Client: The target is a helix-turn-helix DNA binding domain protein from Tinytimothyvirus: MSDKTIIIENPGDPETRKRLALIMLRARLTLAIQMGSTDTFALHRARGWAKKLGITVGVKTMKQNLRWIESEIKKIADSDEQDR

The starting antibody Fv, numbered sequentially along each chain, is: VH: EVQLVESGGGLVQPGGSLRLSCAASGFTLKRKSLNWVRQAPGKGLEWVGEIRYDLVYYTTHYAESVKGRFTISRDDSKNSLYLQMNSLKTEDTAVYYCARRRSKSTGTGIHELGFDPWGQGTTVTVSS VL: DIVMTQTPLSLSVTPGQPASISCKSSQSLVDSNGNTQLNWVLQKPGQSPQRLIYEASNRASGVPDRFSGSGSGTDFTLKISRVEAEDVGVYYCMQSLELPTFGQGTKLEIK

Consultant: The structures and binding effects here are model predictions, so experiments might show something different.

Client: In the first trial, would VH R31K+S105Y be preferred over the starting design?

Consultant: No, the start is predicted to bind better and remains the working design. VH R31 forms salt bridges with target E9 and D80, while VH S105 lies against target K74 and D78. The variant has no reliable pose, but lysine may bridge the two acids less well, or tyrosine may be too bulky.

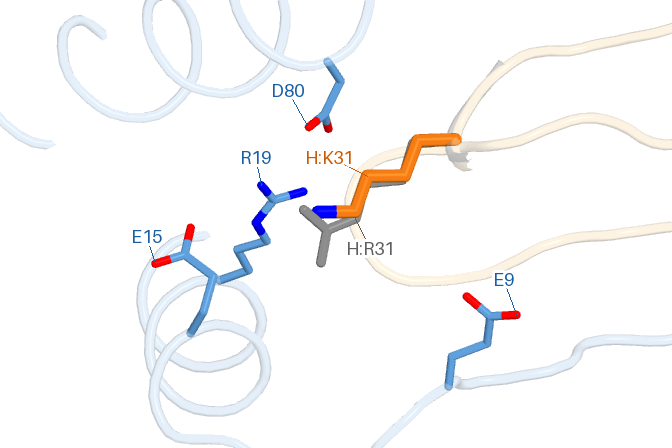
VH R31K near target E9, E15, R19 and D80, with the old side chain gray, the new one orange and target residues blue. Throughout, dashed lines are the polar contacts of just the one model drawn; a bond that most other predictions lack is treated as absent in the text.

Client: Gain, loss or no change from VH T28I+E112P?

Consultant: A large predicted gain, and both carry forward. VH 28 loses its backbone hydrogen bond with target D83, and VH 112 has no steady contact before or after. Elsewhere, VH G107 gains a hydrogen bond to target R26, and VH T108 meets target E70. Proline may reshape CDR-H3, though neither substitution is isolated.

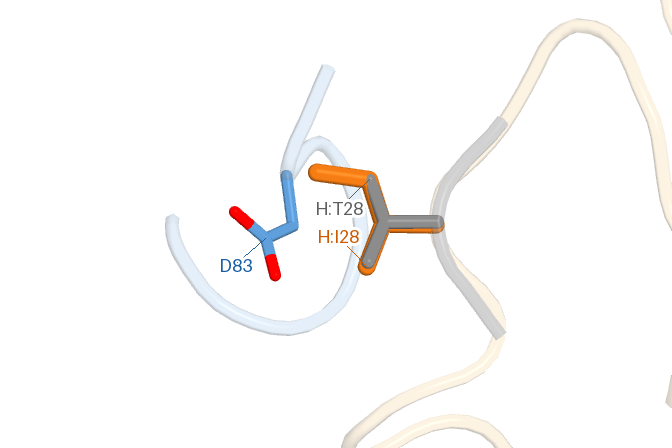
VH T28I beside target D83.

Client: Is the binder improved by VH Y57D+Y58L?

Consultant: It appears not; predicted binding worsens sharply. VH Y57 covers target I6 and I8, while the VH Y58 backbone pairs with target I7. The variant cannot be placed confidently, but a charge against two isoleucines is probably costly.

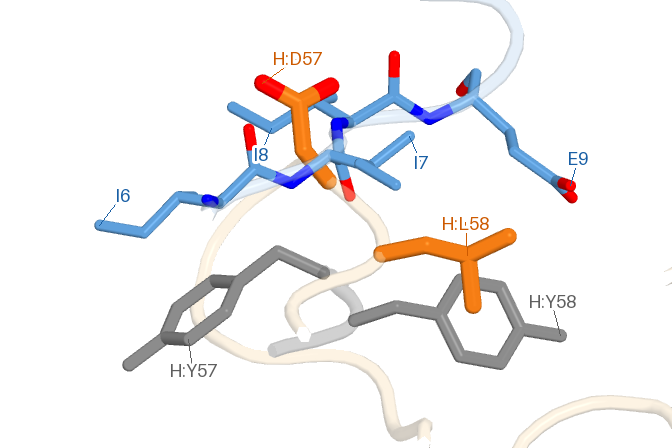
VH Y57D+Y58L overlaid on the earlier pose, with target I6, I7, I8 and E9.

Client: Imagine the working design with only VH L55W+S105N added. How would affinity compare?

Consultant: Much lower affinity is expected. Like leucine, VH W55 contacts target I23, I73 and I76, and it adds contacts with target R19. VH N105 shifts to target E81. However, VH V56 loses target I23 and VH R31 loses its bridge to target D80, suggesting that the larger ring displaces its neighbours.

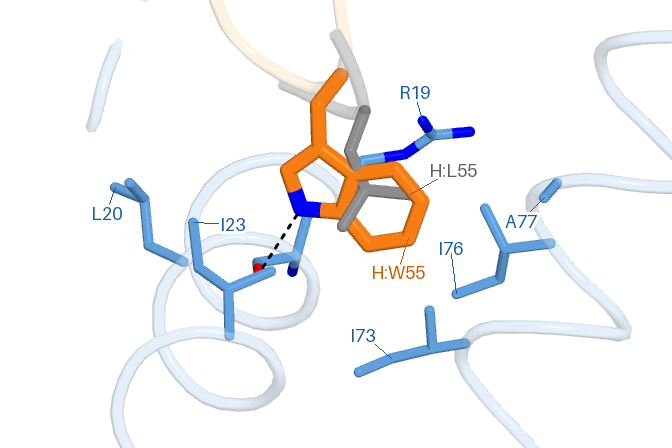
VH L55W among target R19, L20, I23, I73, I76 and A77.

Client: Would VH S103T+G107P+T108Y be preferred?

Consultant: No, the working design binds better in the model. VH T103 keeps both hydrogen bonds to target E81. But VH P107 lacks glycine's bond to target R26, and VH Y108 only grazes target E70, where threonine packed. Either loss could contribute.

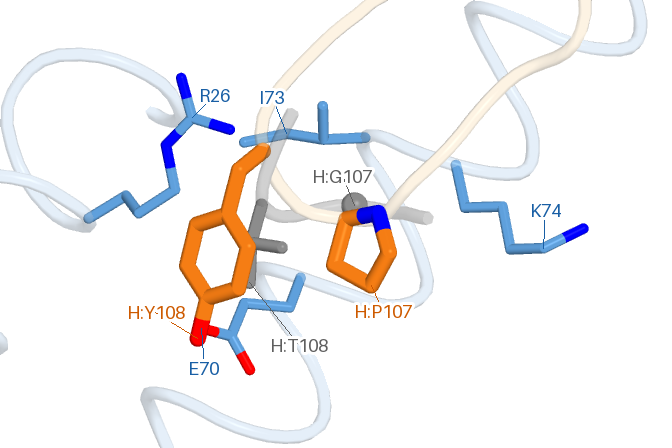
VH G107P+T108Y near target R26, E70, I73 and K74.

Client: Gain, loss or no change from VH K30N+R102N?

Consultant: A large predicted loss, with no dependable pose. VH K30 only brushes target E9, but VH R102 forms a salt bridge with target E81. Removing two positive charges beside these acids plausibly weakens the attraction.

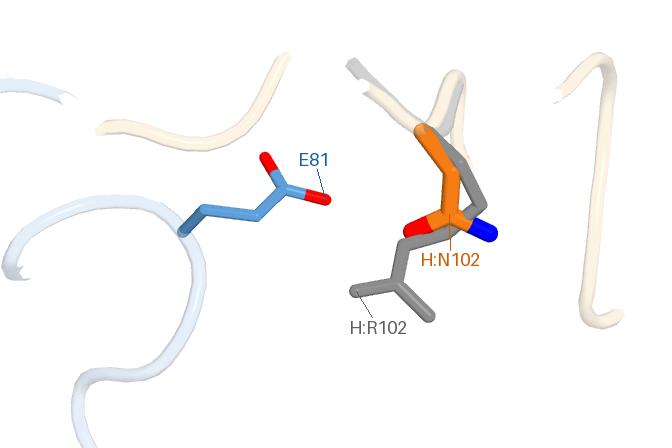
VH R102N overlaid on the earlier pose, with target E81.

Client: Does VH R101S+S105G+G107P improve the binder?

Consultant: It appears so, by a wide predicted margin, and this becomes the working design. VH 105 goes from glancing contacts to a backbone hydrogen bond with target D78. VH 107 trades its bond to target R26 for packing against target E70, while VH 101 still only skims target E81. Flexible glycine and rigid proline may together fit the loop to the helix. VH G107P also appears in an earlier losing trial, so context seems to matter.

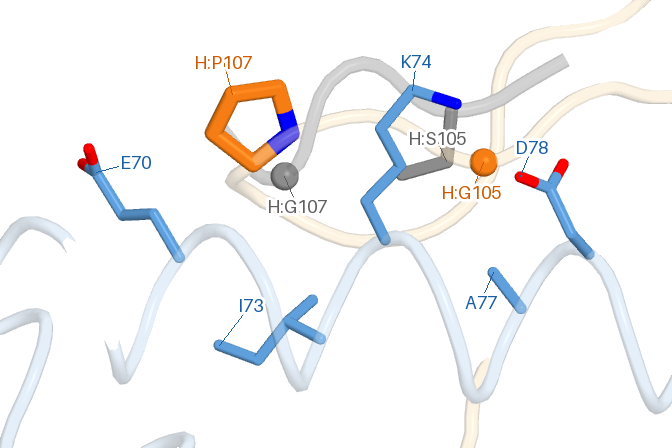
VH S105G+G107P along target E70, I73, K74, A77 and D78.

Client: Suppose only VH R102K+G109Q is added. How would affinity compare?

Consultant: Computed affinity is much lower. Lysine at VH 102 keeps the charge but loses the salt bridge to target E81, and VH R100 switches its bridge from target E81 to D83. VH 109 loses faint contacts with target I73 and A77. Arginine's reach and forked tip may matter beyond its charge.

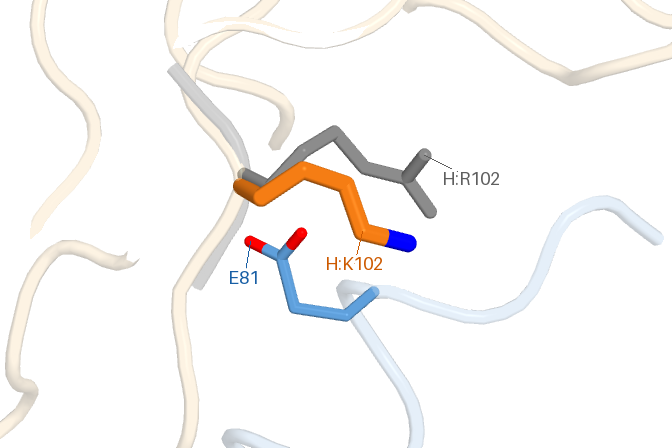
VH R102K beside target E81.

Client: Would VH L55V+Y57H+Y58W be preferred?

Consultant: No, the working design is predicted to bind far better. VH L55 nestles among target I23, I73, I76 and A77, VH Y57 covers target I6 and I8, and VH Y58 pairs with target I7. Shorter valine and more polar histidine may cover these hydrophobic patches poorly, though the variant's placement is uncertain.

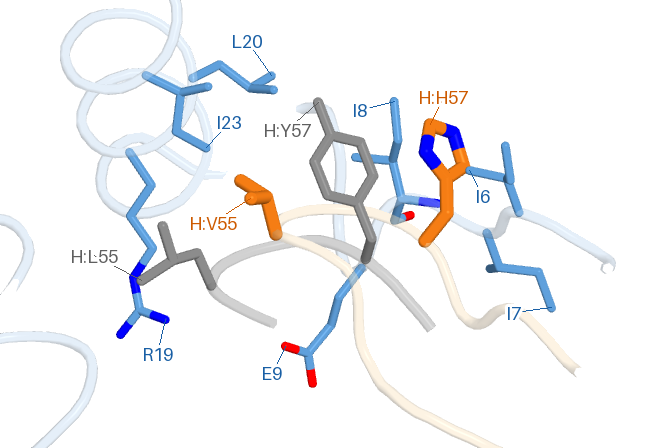
VH L55V+Y57H overlaid on the earlier pose, with target I6, I8, R19, L20 and I23.

Client: Gain, loss or no change from VH I28T+G105S+P107G?

Consultant: A large computed loss. These reversions restore hydrogen bonds from VH 28 to target D83 and from VH 107 to target R26. They give up isoleucine's packing against target D83 and R84, proline's against target E70, and backbone bonds from VH 105 and 106 to target D78 and K74. That fit seems worth more than the recovered bonds.

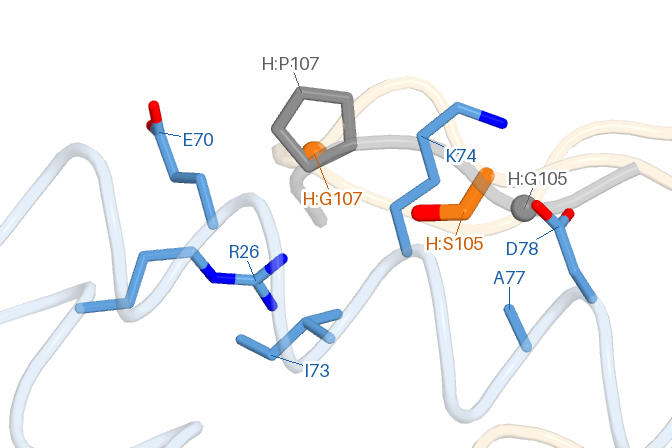
VH G105S+P107G near target R26, E70, K74 and D78.

Client: Is the binder improved by VH G105S+P107L?

Consultant: It appears not; modelled binding is far weaker. VH S105 loses the backbone bond to target D78, and VH L107 leaves target E70, merely brushing target K74. A larger hydrophobic residue may be no substitute for the shape that glycine and proline allow.

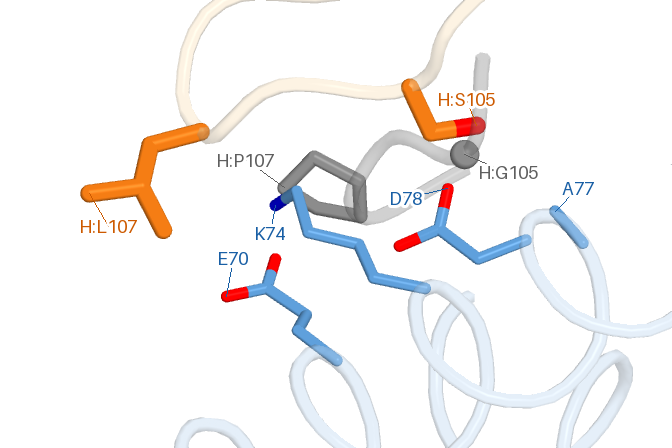
VH G105S+P107L near target E70, K74, A77 and D78.

Client: Imagine a version differing only by VH S103Q+T108Q. How would affinity compare?

Consultant: Lower affinity is predicted. VH Q103 keeps the backbone bond to target E81 but loses the one made by serine's hydroxyl. VH 108 swaps packing against target R26 for a backbone bond, and VH T106 loses its bond to target K74. Short polar side chains may fit better here.

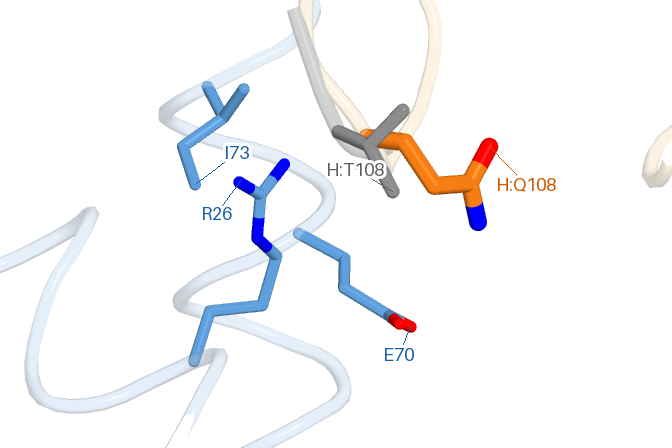
VH T108Q near target R26, E70 and I73.

Client: Would VH D54N+T108Y + VL N33D be preferred?

Consultant: No, predicted binding favors the working design. Neither VH 54 nor VL 33 has a steady target contact before or after, so contacts leave their roles unexplained. VH Y108 replaces packing against target R26 with a backbone bond. Lost contacts from VH K30 and R31 to target E9, and from VH L55 to target I73, may explain the decline.

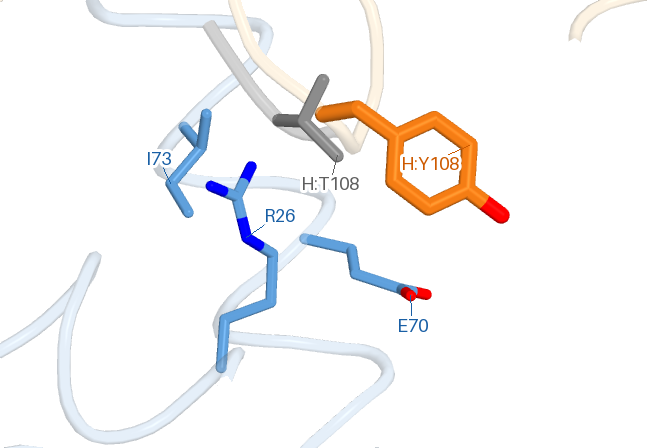
VH T108Y near target R26, E70 and I73.

Client: Gain, loss or no change from VH V56W+P107Y?

Consultant: A large loss in the model. VH W56 keeps target L20 and I23 and reaches I8, but gives up R19 and the backbone bond with E9. VH Y107 retains target E70 and adds K74. Meanwhile VH L55 loses target I73 and I76, so the extra bulk may pry it loose.

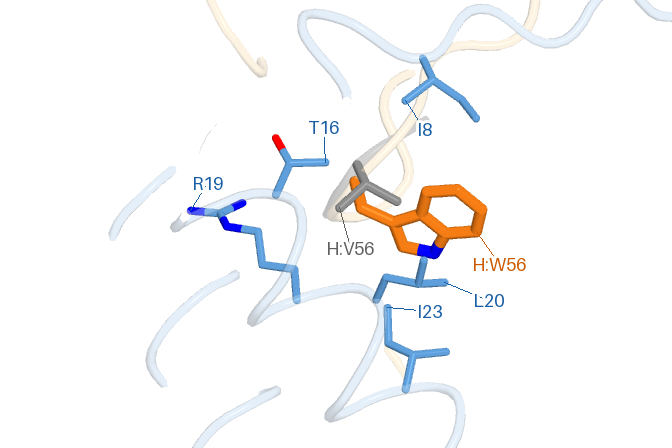
VH V56W among target I8, T16, R19, L20 and I23.

Client: Does VH G105S+T106D improve the binder?

Consultant: It appears not; predicted binding falls steeply. VH S105 bonds to target D78 through its side chain rather than its backbone, and VH D106 loses the backbone pairing with target K74. Aspartate may also be unwelcome beside this acid-rich helix.

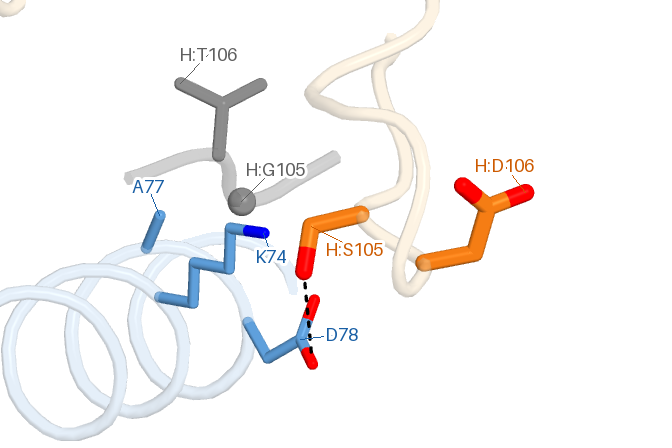
VH G105S+T106D beside target K74, A77 and D78.

Client: With only VH Y58K+K104N added, how would affinity compare?

Consultant: It is expected to be much lower. VH K58 keeps the backbone bond with target I7 and now touches target E9, while VH 104 stays marginal at target D78. Target E9 gains a salt bridge with VH R74 but loses those with VH K30 and R31, suggesting that the new lysine disturbs an existing charge network.

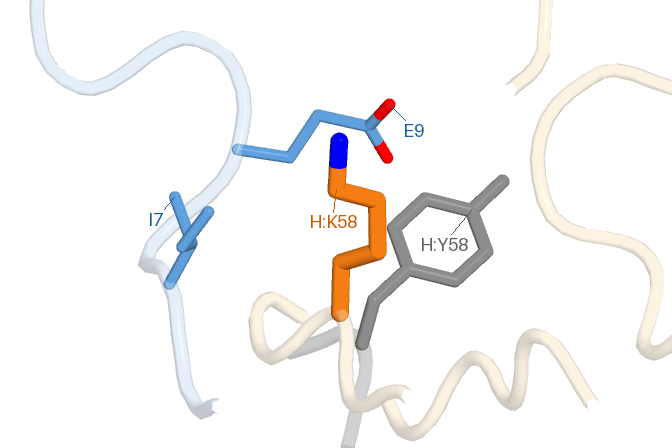
VH Y58K beside target I7 and E9.

Client: Which design is best overall?

Consultant: The one carrying VH T28I+R101S+S105G+G107P+E112P, predicted to bind far better than the start, with a confidently modelled interface: VH: EVQLVESGGGLVQPGGSLRLSCAASGFILKRKSLNWVRQAPGKGLEWVGEIRYDLVYYTTHYAESVKGRFTISRDDSKNSLYLQMNSLKTEDTAVYYCARSRSKGTPTGIHPLGFDPWGQGTTVTVSS VL: DIVMTQTPLSLSVTPGQPASISCKSSQSLVDSNGNTQLNWVLQKPGQSPQRLIYEASNRASGVPDRFSGSGSGTDFTLKISRVEAEDVGVYYCMQSLELPTFGQGTKLEIK

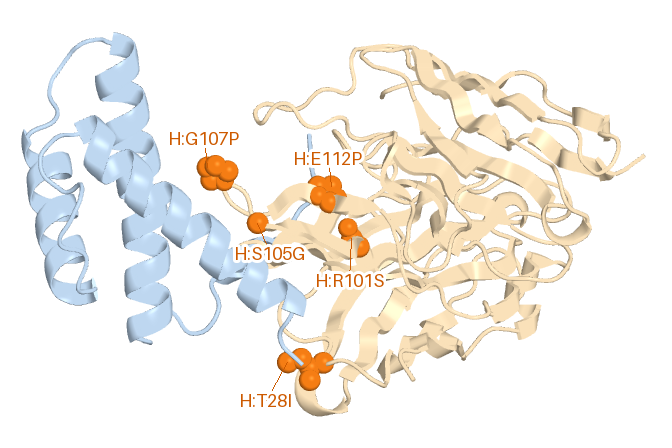
The final complex, with the target pale blue, the binder pale orange and side chains that differ from the start as orange spheres.

Client: What does this target want from a binder?

Consultant: The substitutions come in groups, so individual preferences are inferences. The predictions favor medium-sized aliphatic residues at VH 55 and 56 against target L20, I23, I73 and I76, tyrosine at VH 57 over target I6 and I8, and backbone pairing from VH 56, 58 and 60 along the target's N-terminal strand.

Around that core, they favor basic VH K30 and R31 at target E9, and arginines at VH 100 and 102 plus serine at VH 103 around target E81. VH G105, T106 and P107 follow the helix past target D78, K74 and E70, while VH I28 rests on the target's tail.

They disfavor tryptophan at VH 55 or 56, aspartate at VH 57 or 106, larger residues at VH 108, and giving up VH R102 or G105.